The target is an acyl-CoA-binding protein from Glomeraceae fungi. The site is a mostly helical surface where lysines and a few acidic residues lie among aromatic and aliphatic side chains.

Target sequence: MTDINRSAEFDAAAKEFEEVVKNHNPSDEDKLEGYALFKQGSFGDNTKPEPGFFARTDKAKWNAYNTKKGITPEDAQKQYVDFVAKMKEKYGS

Starting antibody Fv: VH: QVQLVQSGAEVKKPGASVKVSCKASGYLFIFSRINWMRQAPGQGLEWMGWIYILHRIATYADKFQGRVTFTLDTSISTAYMELSRLRSDDTAVYYCARAHDMETEYIIDYWGQGTLVTVSS VL: DVVMTQSPLSLPVTLGQPASISCRSSQSVLGSDGDNKLHWYLQKPGQSPQLLIYLASNRFSGVPDRFSGSGSGTDFTLKISRVEAEDVGVYYCMQDFQHPYTFGQGTKLEIK

This is the structural model for those sequences.
């Protein structure tokens, strides 16, 4: 697979989001959005098959990641940075 | 560098509970799972389950369902495994191990040093 | 449960000679994504297990290239092209295709 360059801003945002999760335990919707953008920015398009019916958490993650298909890694990283800024405002830093 | 540091050895009596800690460092804790395995003396490895950190969702092997609980203290990047109603055949080294999201799947890669739990009367 | 069967269970090897370990699963561990959900671990004496090979054939970071994995479906092989003293320990295959994850019985590699 092609190595994807991660910007310094993306890496900093990932650490910031980890602090938001540790300190505030965001909604499942916000957690899934963070996961999806992080995966798209880190690895590009989702290539995994849809999980089975009884794997509800894995299916929710797969669905969220799959909604980002087509966004370039570079753009997903920028979107992630903006997303984390919004999460810091929503939950407090 | 990825590191998982577990709590120290424990000696317990049958019927008691034990709680083993696993402190993670050197990686993004929230996008990972912590797996728990055990190894009885002179025996092979047995998987007990995992916990996904971000959503705090745990899965237990059927054999341990009802006796084992995985919990987290994310403020200190620590996972816990608690095993209740201990029996002598629960004597084992207990391991935590990281499964980090690689491109394809959560693959168990780095293991803690192990925690010996001895159950004796 | 998926039963993982290793052979041999005891493997004495002369230094510098090749070694081969077989792992057979009771059902296919080939995922719909085309990846074999089969991994190899080494537990050196007195140590915790360490990942050697993931998804049947990929060497984990820092693993010497004398280690290689092959196979698909139900039959898998770990090979060491030239055994060194540091390779002593117990080798386990493990599947994460389905719950519960299961390990082989282990193959104890010793220098004779």
């Amino acid at each position: 697979m092609t190595d994807i360059n991660r910007s310094a801003e993306f890496d900093a945002a990932a650490k910031e989001f980890e602090e938001v999760v540790k300190n505030h335990n965001p909604s499942d919707e916000d957690k899934l959005e963070g996961y999806a953008l992080f995966k798209q920015g880190s690895f590009g398009d989702n290539t995994k098959p849809e999980p089975g019916f009884f794997a509800r958490t894995d299916k929710a993650k797969w669905n969220a990641y799959n909604t980002k298909k087509g966004i370039t890694p570079e753009d997903a990283q920028k979107q992630y940075v903006d997303f984390v800024a919004k999460m810091k405002e929503k939950y407090g830093s | 560098q990825v590191q998982l540091v577990q709590s120290g050895a424990e000696v317990k009596k049958p019927g008691a509970s034990v709680k083993v800690s696993c402190k993670a460092s050197g990686y993004l804790f929230i996008f990972s799972r912590i797996n728990w395995m055990r190894q009885a003396p002179g025996q092979g490895l047995e998987w007990m389950g995992w916990i996904y950190i971000l959503h705090r969702i745990a899965t237990y092997a059927d054999k341990f369902q009802g006796r084992v609980t995985f919990t987290l203290d994310t403020s200190i990047s620590t996972a816990y495994m608690e095993l209740s109603r201990l029996r002598s055949d629960d004597t084992a080294v207990y391991y935590c191990a990281r499964a980090h999201d690689m491109e394809t799947e959560y693959i168990i890669d780095y293991w803690g040093q192990g925690t010996l739990v001895t159950v004796s009367s | 449960d998926v039963v993982m069967t290793q052979s041999p269970l005891s493997l004495p090897v002369t230094l510098g000679q090749p070694a081969s370990i077989s792992c057979r699963s009771s059902q296919s561990v080939l995922g719909s994504d085309g990846d074999n959900k089969l991994h190899w671990y080494l537990q050196k004496p007195g140590q915790s297990p360490q990942l050697l090979i993931y998804l049947a054939s990929n060497r984990f970071s820092g693993v010497p290239d004398r280690f290689s994995g092959s196979g698909s479906g139900t039959d898998f092989t770990l090979k060491i092209s030239r055994v060194e003293a540091e390779d002593v320990g117990v080798y386990y295959c493990m599947q994460d295709f389905q719950h519960p994850y299961t390990f082989g019985q282990g193959t104890k590699l010793e220098i004779k």

Binder residues are marked HC (heavy chain) or LC (light chain) and numbered sequentially along each chain; unmarked residues belong to the target. All structures and outcomes here are computed, and none has been checked by experiment. Each mutant is built on and compared with the reference, the best design so far, initially the starting Fv.

## Mutant 1

What happens with asparagine in place of HC Ile30 and histidine in place of HC Arg33?

Result: Predicted affinity decreases sharply. In the reference, HC Ile30 rests against Phe17, Glu18 and Val21, and HC Arg33 forms a salt bridge with Asp58. The mutant cannot be placed reliably, but losing either nonpolar surface or the charge pair could be responsible.

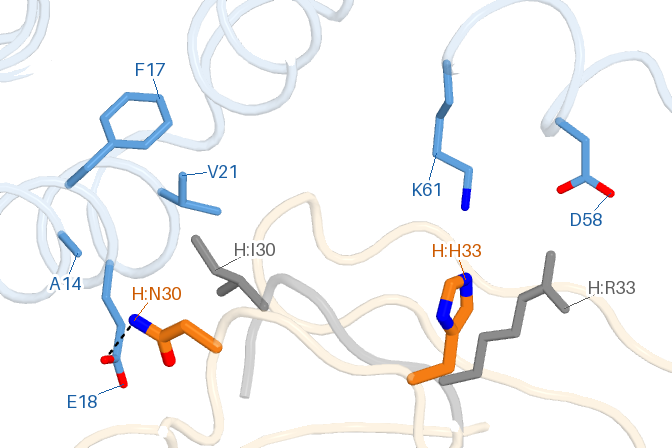
Asparagine replaces HC Ile30 and histidine replaces HC Arg33 near Phe17, Val21 and Asp58, with old side chains gray, new ones orange and target residues blue. Throughout, dashed lines are the polar contacts of just the one model drawn; only those that persist from model to model count as bonds in the text.

## Mutant 2

How does histidine fare in place of HC Leu28?

Result: It is predicted to weaken binding. The leucine lies against Ala14 and Phe38, a nonpolar patch that probably suits a polar ring less well. The histidine's own contacts are uncertain.

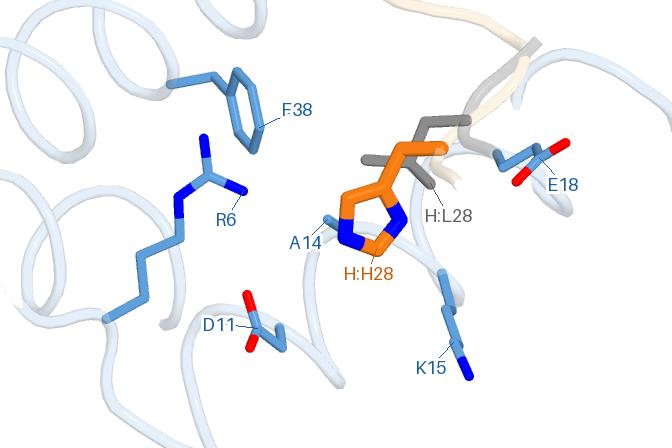
Histidine replaces HC Leu28 near Ala14 and Phe38.

## Mutant 3

What follows from serine in place of HC Glu105 and arginine in place of LC Asp33?

Result: Predicted affinity is much lower. HC Glu105 only grazes Lys48, while LC Asp33 touches Pro49. No dependable structure emerges, but removing two acids and adding a positive charge near a lysine may be unfavorable.

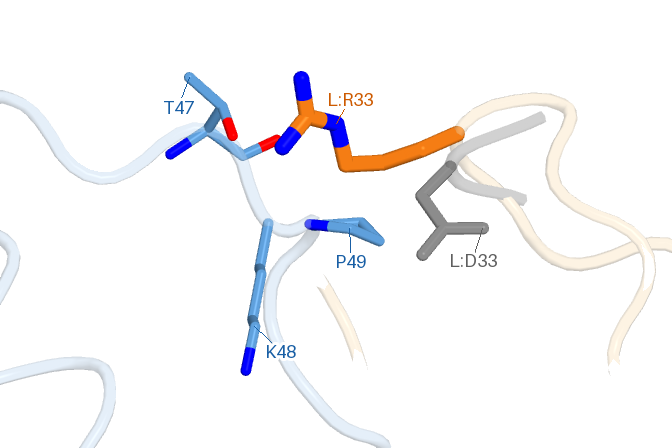
Arginine replaces LC Asp33 near Lys48 and Pro49, overlaid on the reference pose.

## Mutant 4

What about valine in place of HC Phe31 and threonine in place of HC Tyr52?

Result: The pair is predicted to destabilize the complex severely. HC Phe31 nestles among Phe17, Tyr35 and Phe38, and HC Tyr52 leans on Lys61. Shorter, branched side chains may not reach these partners, though the new arrangement is unresolved.

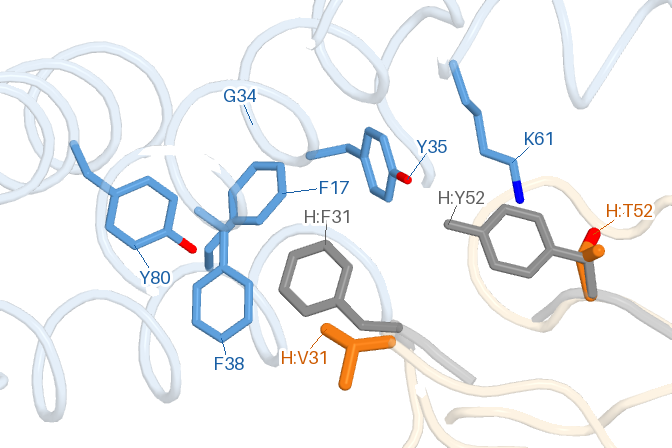
Valine replaces HC Phe31 and threonine replaces HC Tyr52 near Tyr35, Phe38 and Lys61, overlaid on the reference pose.

## Mutant 5

What comes of lysine in place of HC Leu28 and serine in place of HC Asp101?

Result: This mutant is far less likely to bind, by the model. HC Leu28 covers Ala14 and Phe38, and HC Asp101 pairs with Lys39. The new contacts are unknown; a charge on the nonpolar patch and the missing salt bridge are both plausible costs.

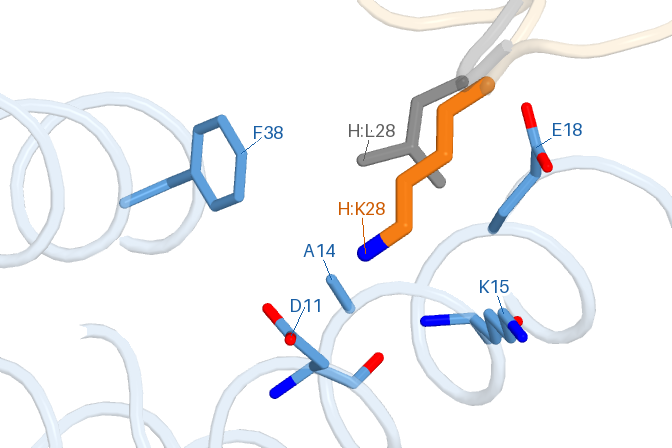
Lysine replaces HC Leu28 near Ala14 and Phe38, overlaid on the reference pose.

## Mutant 6

What does glycine do in place of HC Phe29?

Result: Predicted affinity decreases greatly. HC Phe29 contacts the target only through a backbone hydrogen bond to Glu18, so its contacts do not explain the loss, and the mutant's placement is unclear. The ring may brace the CDR-H1 loop, which glycine would loosen.

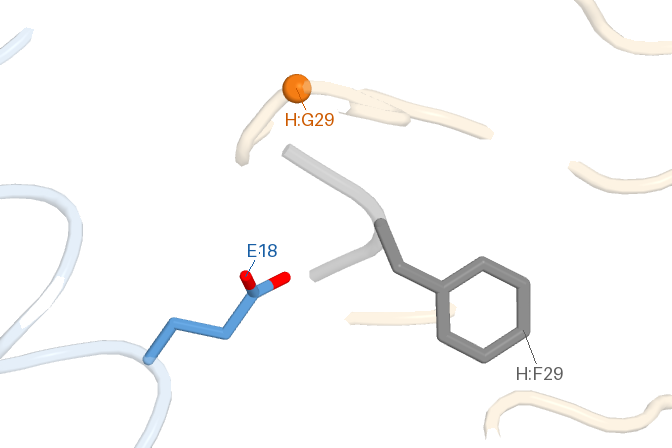
Glycine replaces HC Phe29 near Glu18, overlaid on the reference pose.

## Mutant 7

How do proline in place of HC Ile30 and arginine in place of HC Tyr52 perform?

Result: They are predicted to weaken binding drastically. The HC Ile30 backbone hydrogen-bonds to Glu18, and HC Tyr52 lies beside Lys61. Proline lacks an amide hydrogen to donate, and arginine could repel the lysine, but no trustworthy structure confirms either explanation.

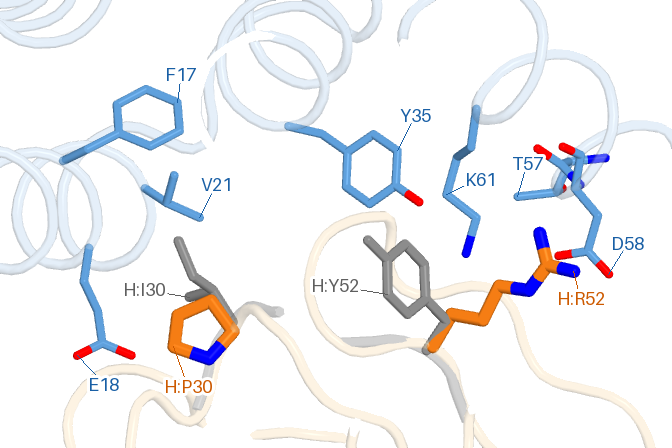
Proline replaces HC Ile30 and arginine replaces HC Tyr52 near Glu18 and Lys61, overlaid on the reference pose.

## Mutant 8

What happens with lysine in place of HC Glu105 and glycine in place of LC Asp33?

Result: Predicted affinity is far lower. The original residues sit by Lys48 and Pro49, and their replacements cannot be located with confidence. As in mutant 3, two acids disappear, suggesting that this target loop prefers a negatively charged partner.

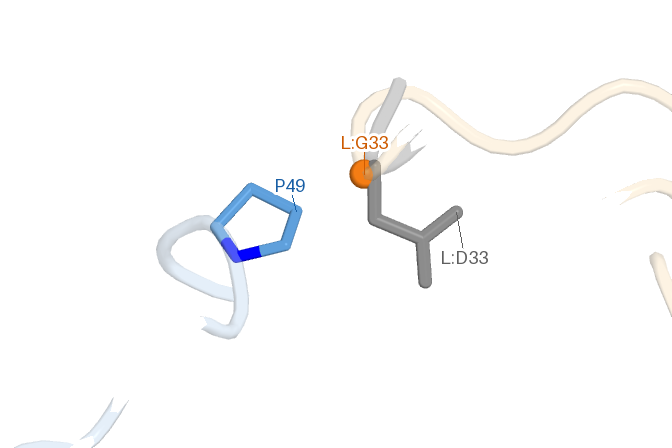
Glycine replaces LC Asp33 near Pro49, overlaid on the reference pose.

## Mutant 9

What about isoleucine in place of HC Phe31 and tyrosine in place of HC Asp101?

Result: By the model, this mutant is much less likely to bind. Its geometry is uncertain, but it gives up both the ring facing Tyr35 and Phe38 and the charge paired with Lys39. Either could matter. The starting Fv is still the reference.

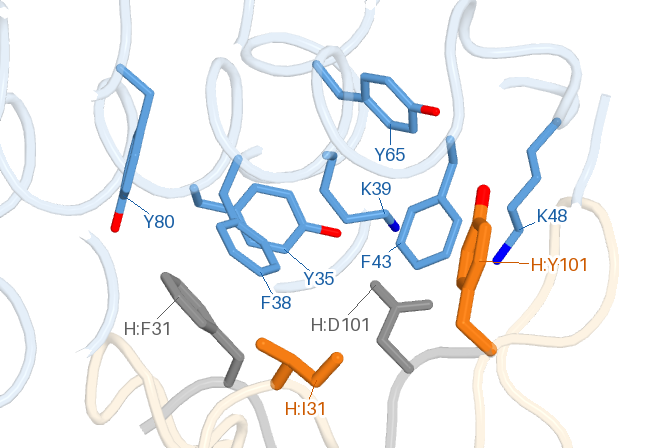
Isoleucine replaces HC Phe31 and tyrosine replaces HC Asp101 near Tyr35, Phe38 and Lys39.

## Mutant 10

What follows from aspartate in place of HC Tyr52 and glutamate in place of LC Gly31?

Result: Predicted affinity increases sharply, and this mutant becomes the reference. Where the tyrosine merely rests on Lys61, HC Asp52 forms a salt bridge. LC Glu31 reaches Pro49, whereas the glycine has no lasting contact.

Elsewhere, HC His55 shifts from Lys31 to Lys61, HC Glu103 gains a backbone hydrogen bond to Lys39 and contact with Phe43, and HC Thr104 loses its backbone bond to Lys48. The new charge pair is a plausible cause, but the two mutations cannot be separated.

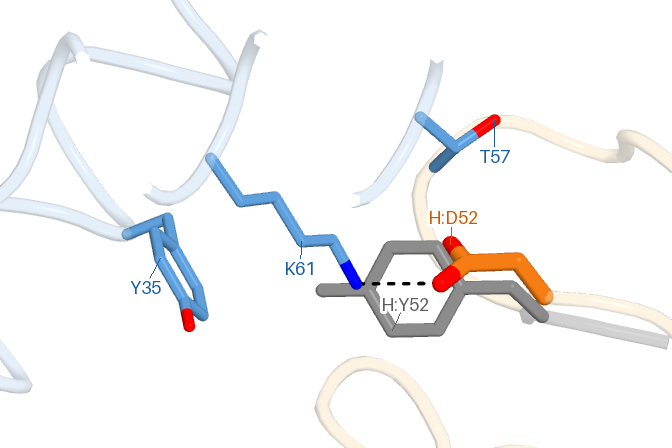
Aspartate replaces HC Tyr52 near Tyr35, Thr57 and Lys61.

## Mutant 11

How does tryptophan fare in place of HC Leu28?

Result: Predicted affinity is lower, so leucine stays. Tryptophan still covers Ala14 and Phe38, and HC Asp101 gains contact with Tyr35. However, HC Ile30 loses its backbone bond to Glu18, HC Phe31 leaves Phe17, and LC Asp33 leaves Lys48. The bulky ring may displace its loop.

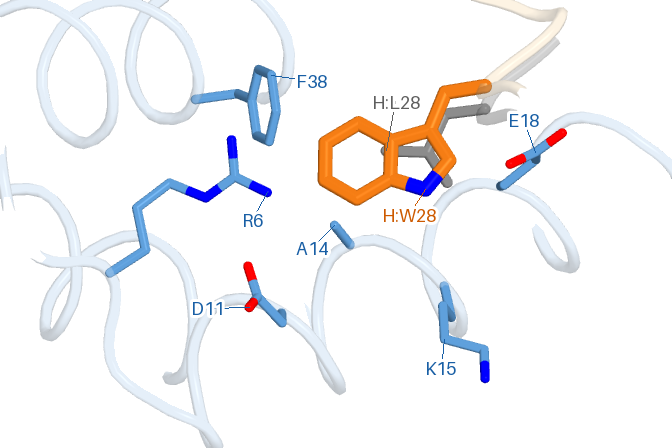
Tryptophan replaces HC Leu28 near Ala14, Glu18 and Phe38.

## Mutant 12

What does serine do in place of HC Arg33?

Result: It is predicted to destabilize the complex greatly and is not kept. The arginine pairs with Asp58, while serine finds no consistent partner. Hydrogen bonds to Glu18, Lys22 and Lys39 also vanish elsewhere. The salt bridge apparently outweighs any repulsion between the arginine and nearby Lys61.

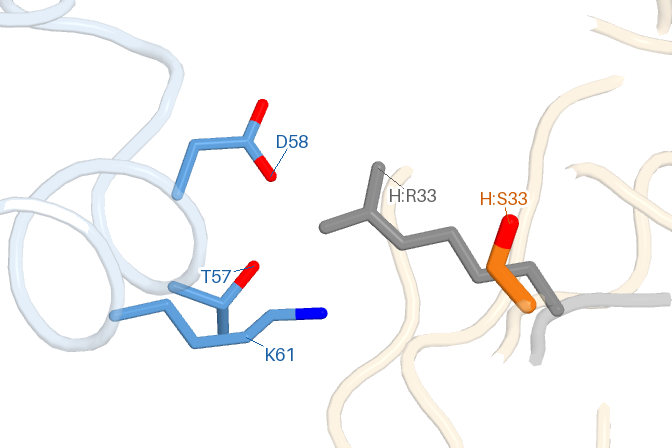
Serine replaces HC Arg33 near Thr57, Asp58 and Lys61.

## Mutant 13

What comes of glycine in place of HC Thr104 and asparagine in place of LC Asp35?

Result: Predicted affinity decreases, and the reference stands. HC Thr104 presses against Lys48 and LC Asp35 forms a salt bridge with it, but their replacements only brush it. LC Asp33 also loses its packing there, and HC Glu103 its contacts with Lys39 and Phe43. A looser hold around Lys48 is a likely explanation.

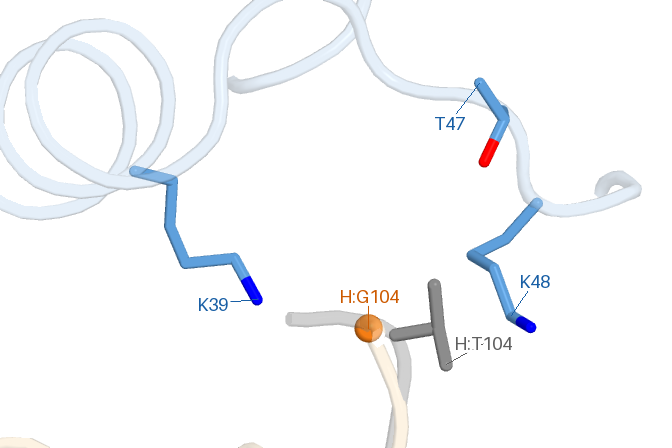
Glycine replaces HC Thr104 near Lys39 and Lys48.

## Mutant 14

How do proline in place of HC Tyr27 and tyrosine in place of HC Phe31 perform?

Result: They are predicted to strengthen binding, and both enter the reference. HC position 27 hardly meets Glu18 before or after. HC Tyr31 keeps the contact with Tyr35 but not, in this structure, those with Phe17 and Phe38.

HC Leu28 gains a backbone hydrogen bond to Glu18, HC Ile30 reaches Lys22, and HC Thr74 bonds to the Lys22 backbone, while some packing against Ala14, Phe17 and Lys39 is lost. The loop may settle more favorably, but the contacts offer no clear explanation.

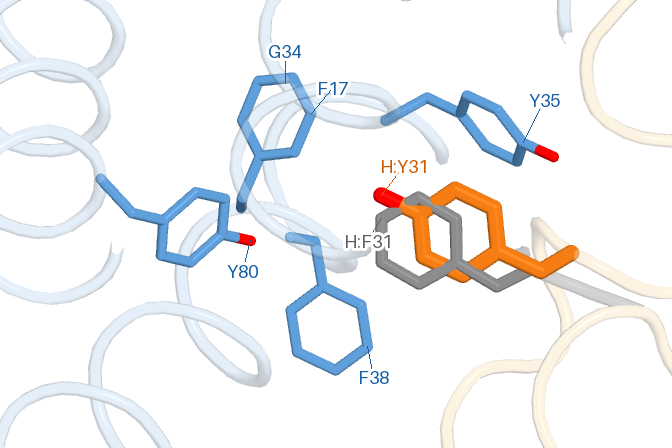
Tyrosine replaces HC Phe31 near Phe17, Tyr35 and Phe38.

## Mutant 15

What happens with leucine in place of HC His55?

Result: Predicted affinity is higher, and the mutation is kept. The histidine touches Thr57 and Lys61; leucine retains Lys61 and exchanges Thr57 for Asp28 and Leu32. Thr57 now meets HC Asp52 and loses its contacts with HC Arg33 and HC Ile57. A nonpolar side chain probably suits Leu32 and the hydrocarbon stem of Lys61.

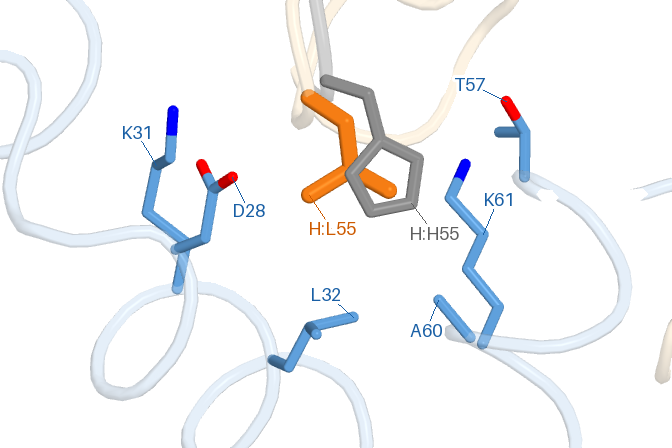
Leucine replaces HC His55 near Asp28, Leu32 and Lys61.

## Which design ranks highest?

Mutant 15 does, with far higher predicted affinity than the starting Fv. It carries HC Pro27, HC Tyr31, HC Asp52, HC Leu55 and LC Glu31.

Final sequence: VH: QVQLVQSGAEVKKPGASVKVSCKASGPLFIYSRINWMRQAPGQGLEWMGWIDILLRIATYADKFQGRVTFTLDTSISTAYMELSRLRSDDTAVYYCARAHDMETEYIIDYWGQGTLVTVSS VL: DVVMTQSPLSLPVTLGQPASISCRSSQSVLESDGDNKLHWYLQKPGQSPQLLIYLASNRFSGVPDRFSGSGSGTDFTLKISRVEAEDVGVYYCMQDFQHPYTFGQGTKLEIK

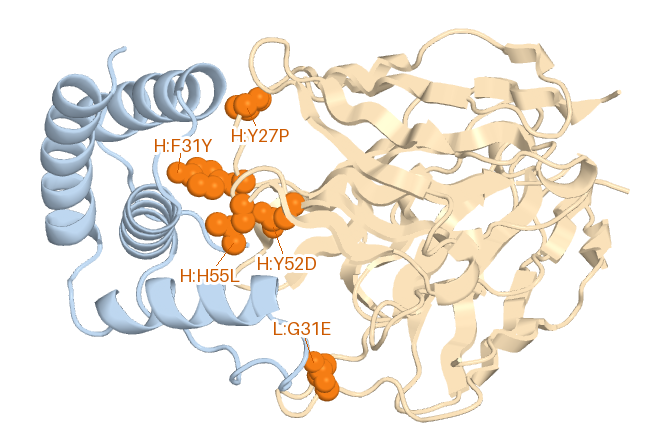
The final complex shows the target in pale blue, the binder in pale orange, and side chains that differ from the start as orange spheres.

## What does this target want from a binder?

In CDR-H1, the predictions favor medium-sized nonpolar side chains, with HC Leu28 against Phe38 and HC Ile30 against Val21, and an aromatic ring at HC position 31 facing Tyr35. They also favor HC Phe29, perhaps to position the backbone for Glu18, and leucine over histidine at HC position 55 in CDR-H2.

Around this core, they favor complementary charges: HC Arg33 for Asp58, HC Asp52 for Lys61, HC Asp101 for Lys39, and LC Asp33 and LC Asp35 for Lys48. Only the arginine is tested alone; support for the acids, and for HC positions 30 and 31, comes from paired mutations.

The predictions argue against polar or oversized residues at HC position 28, glycine at HC position 29, losing HC Arg33, and removing negative charge near the target's lysines.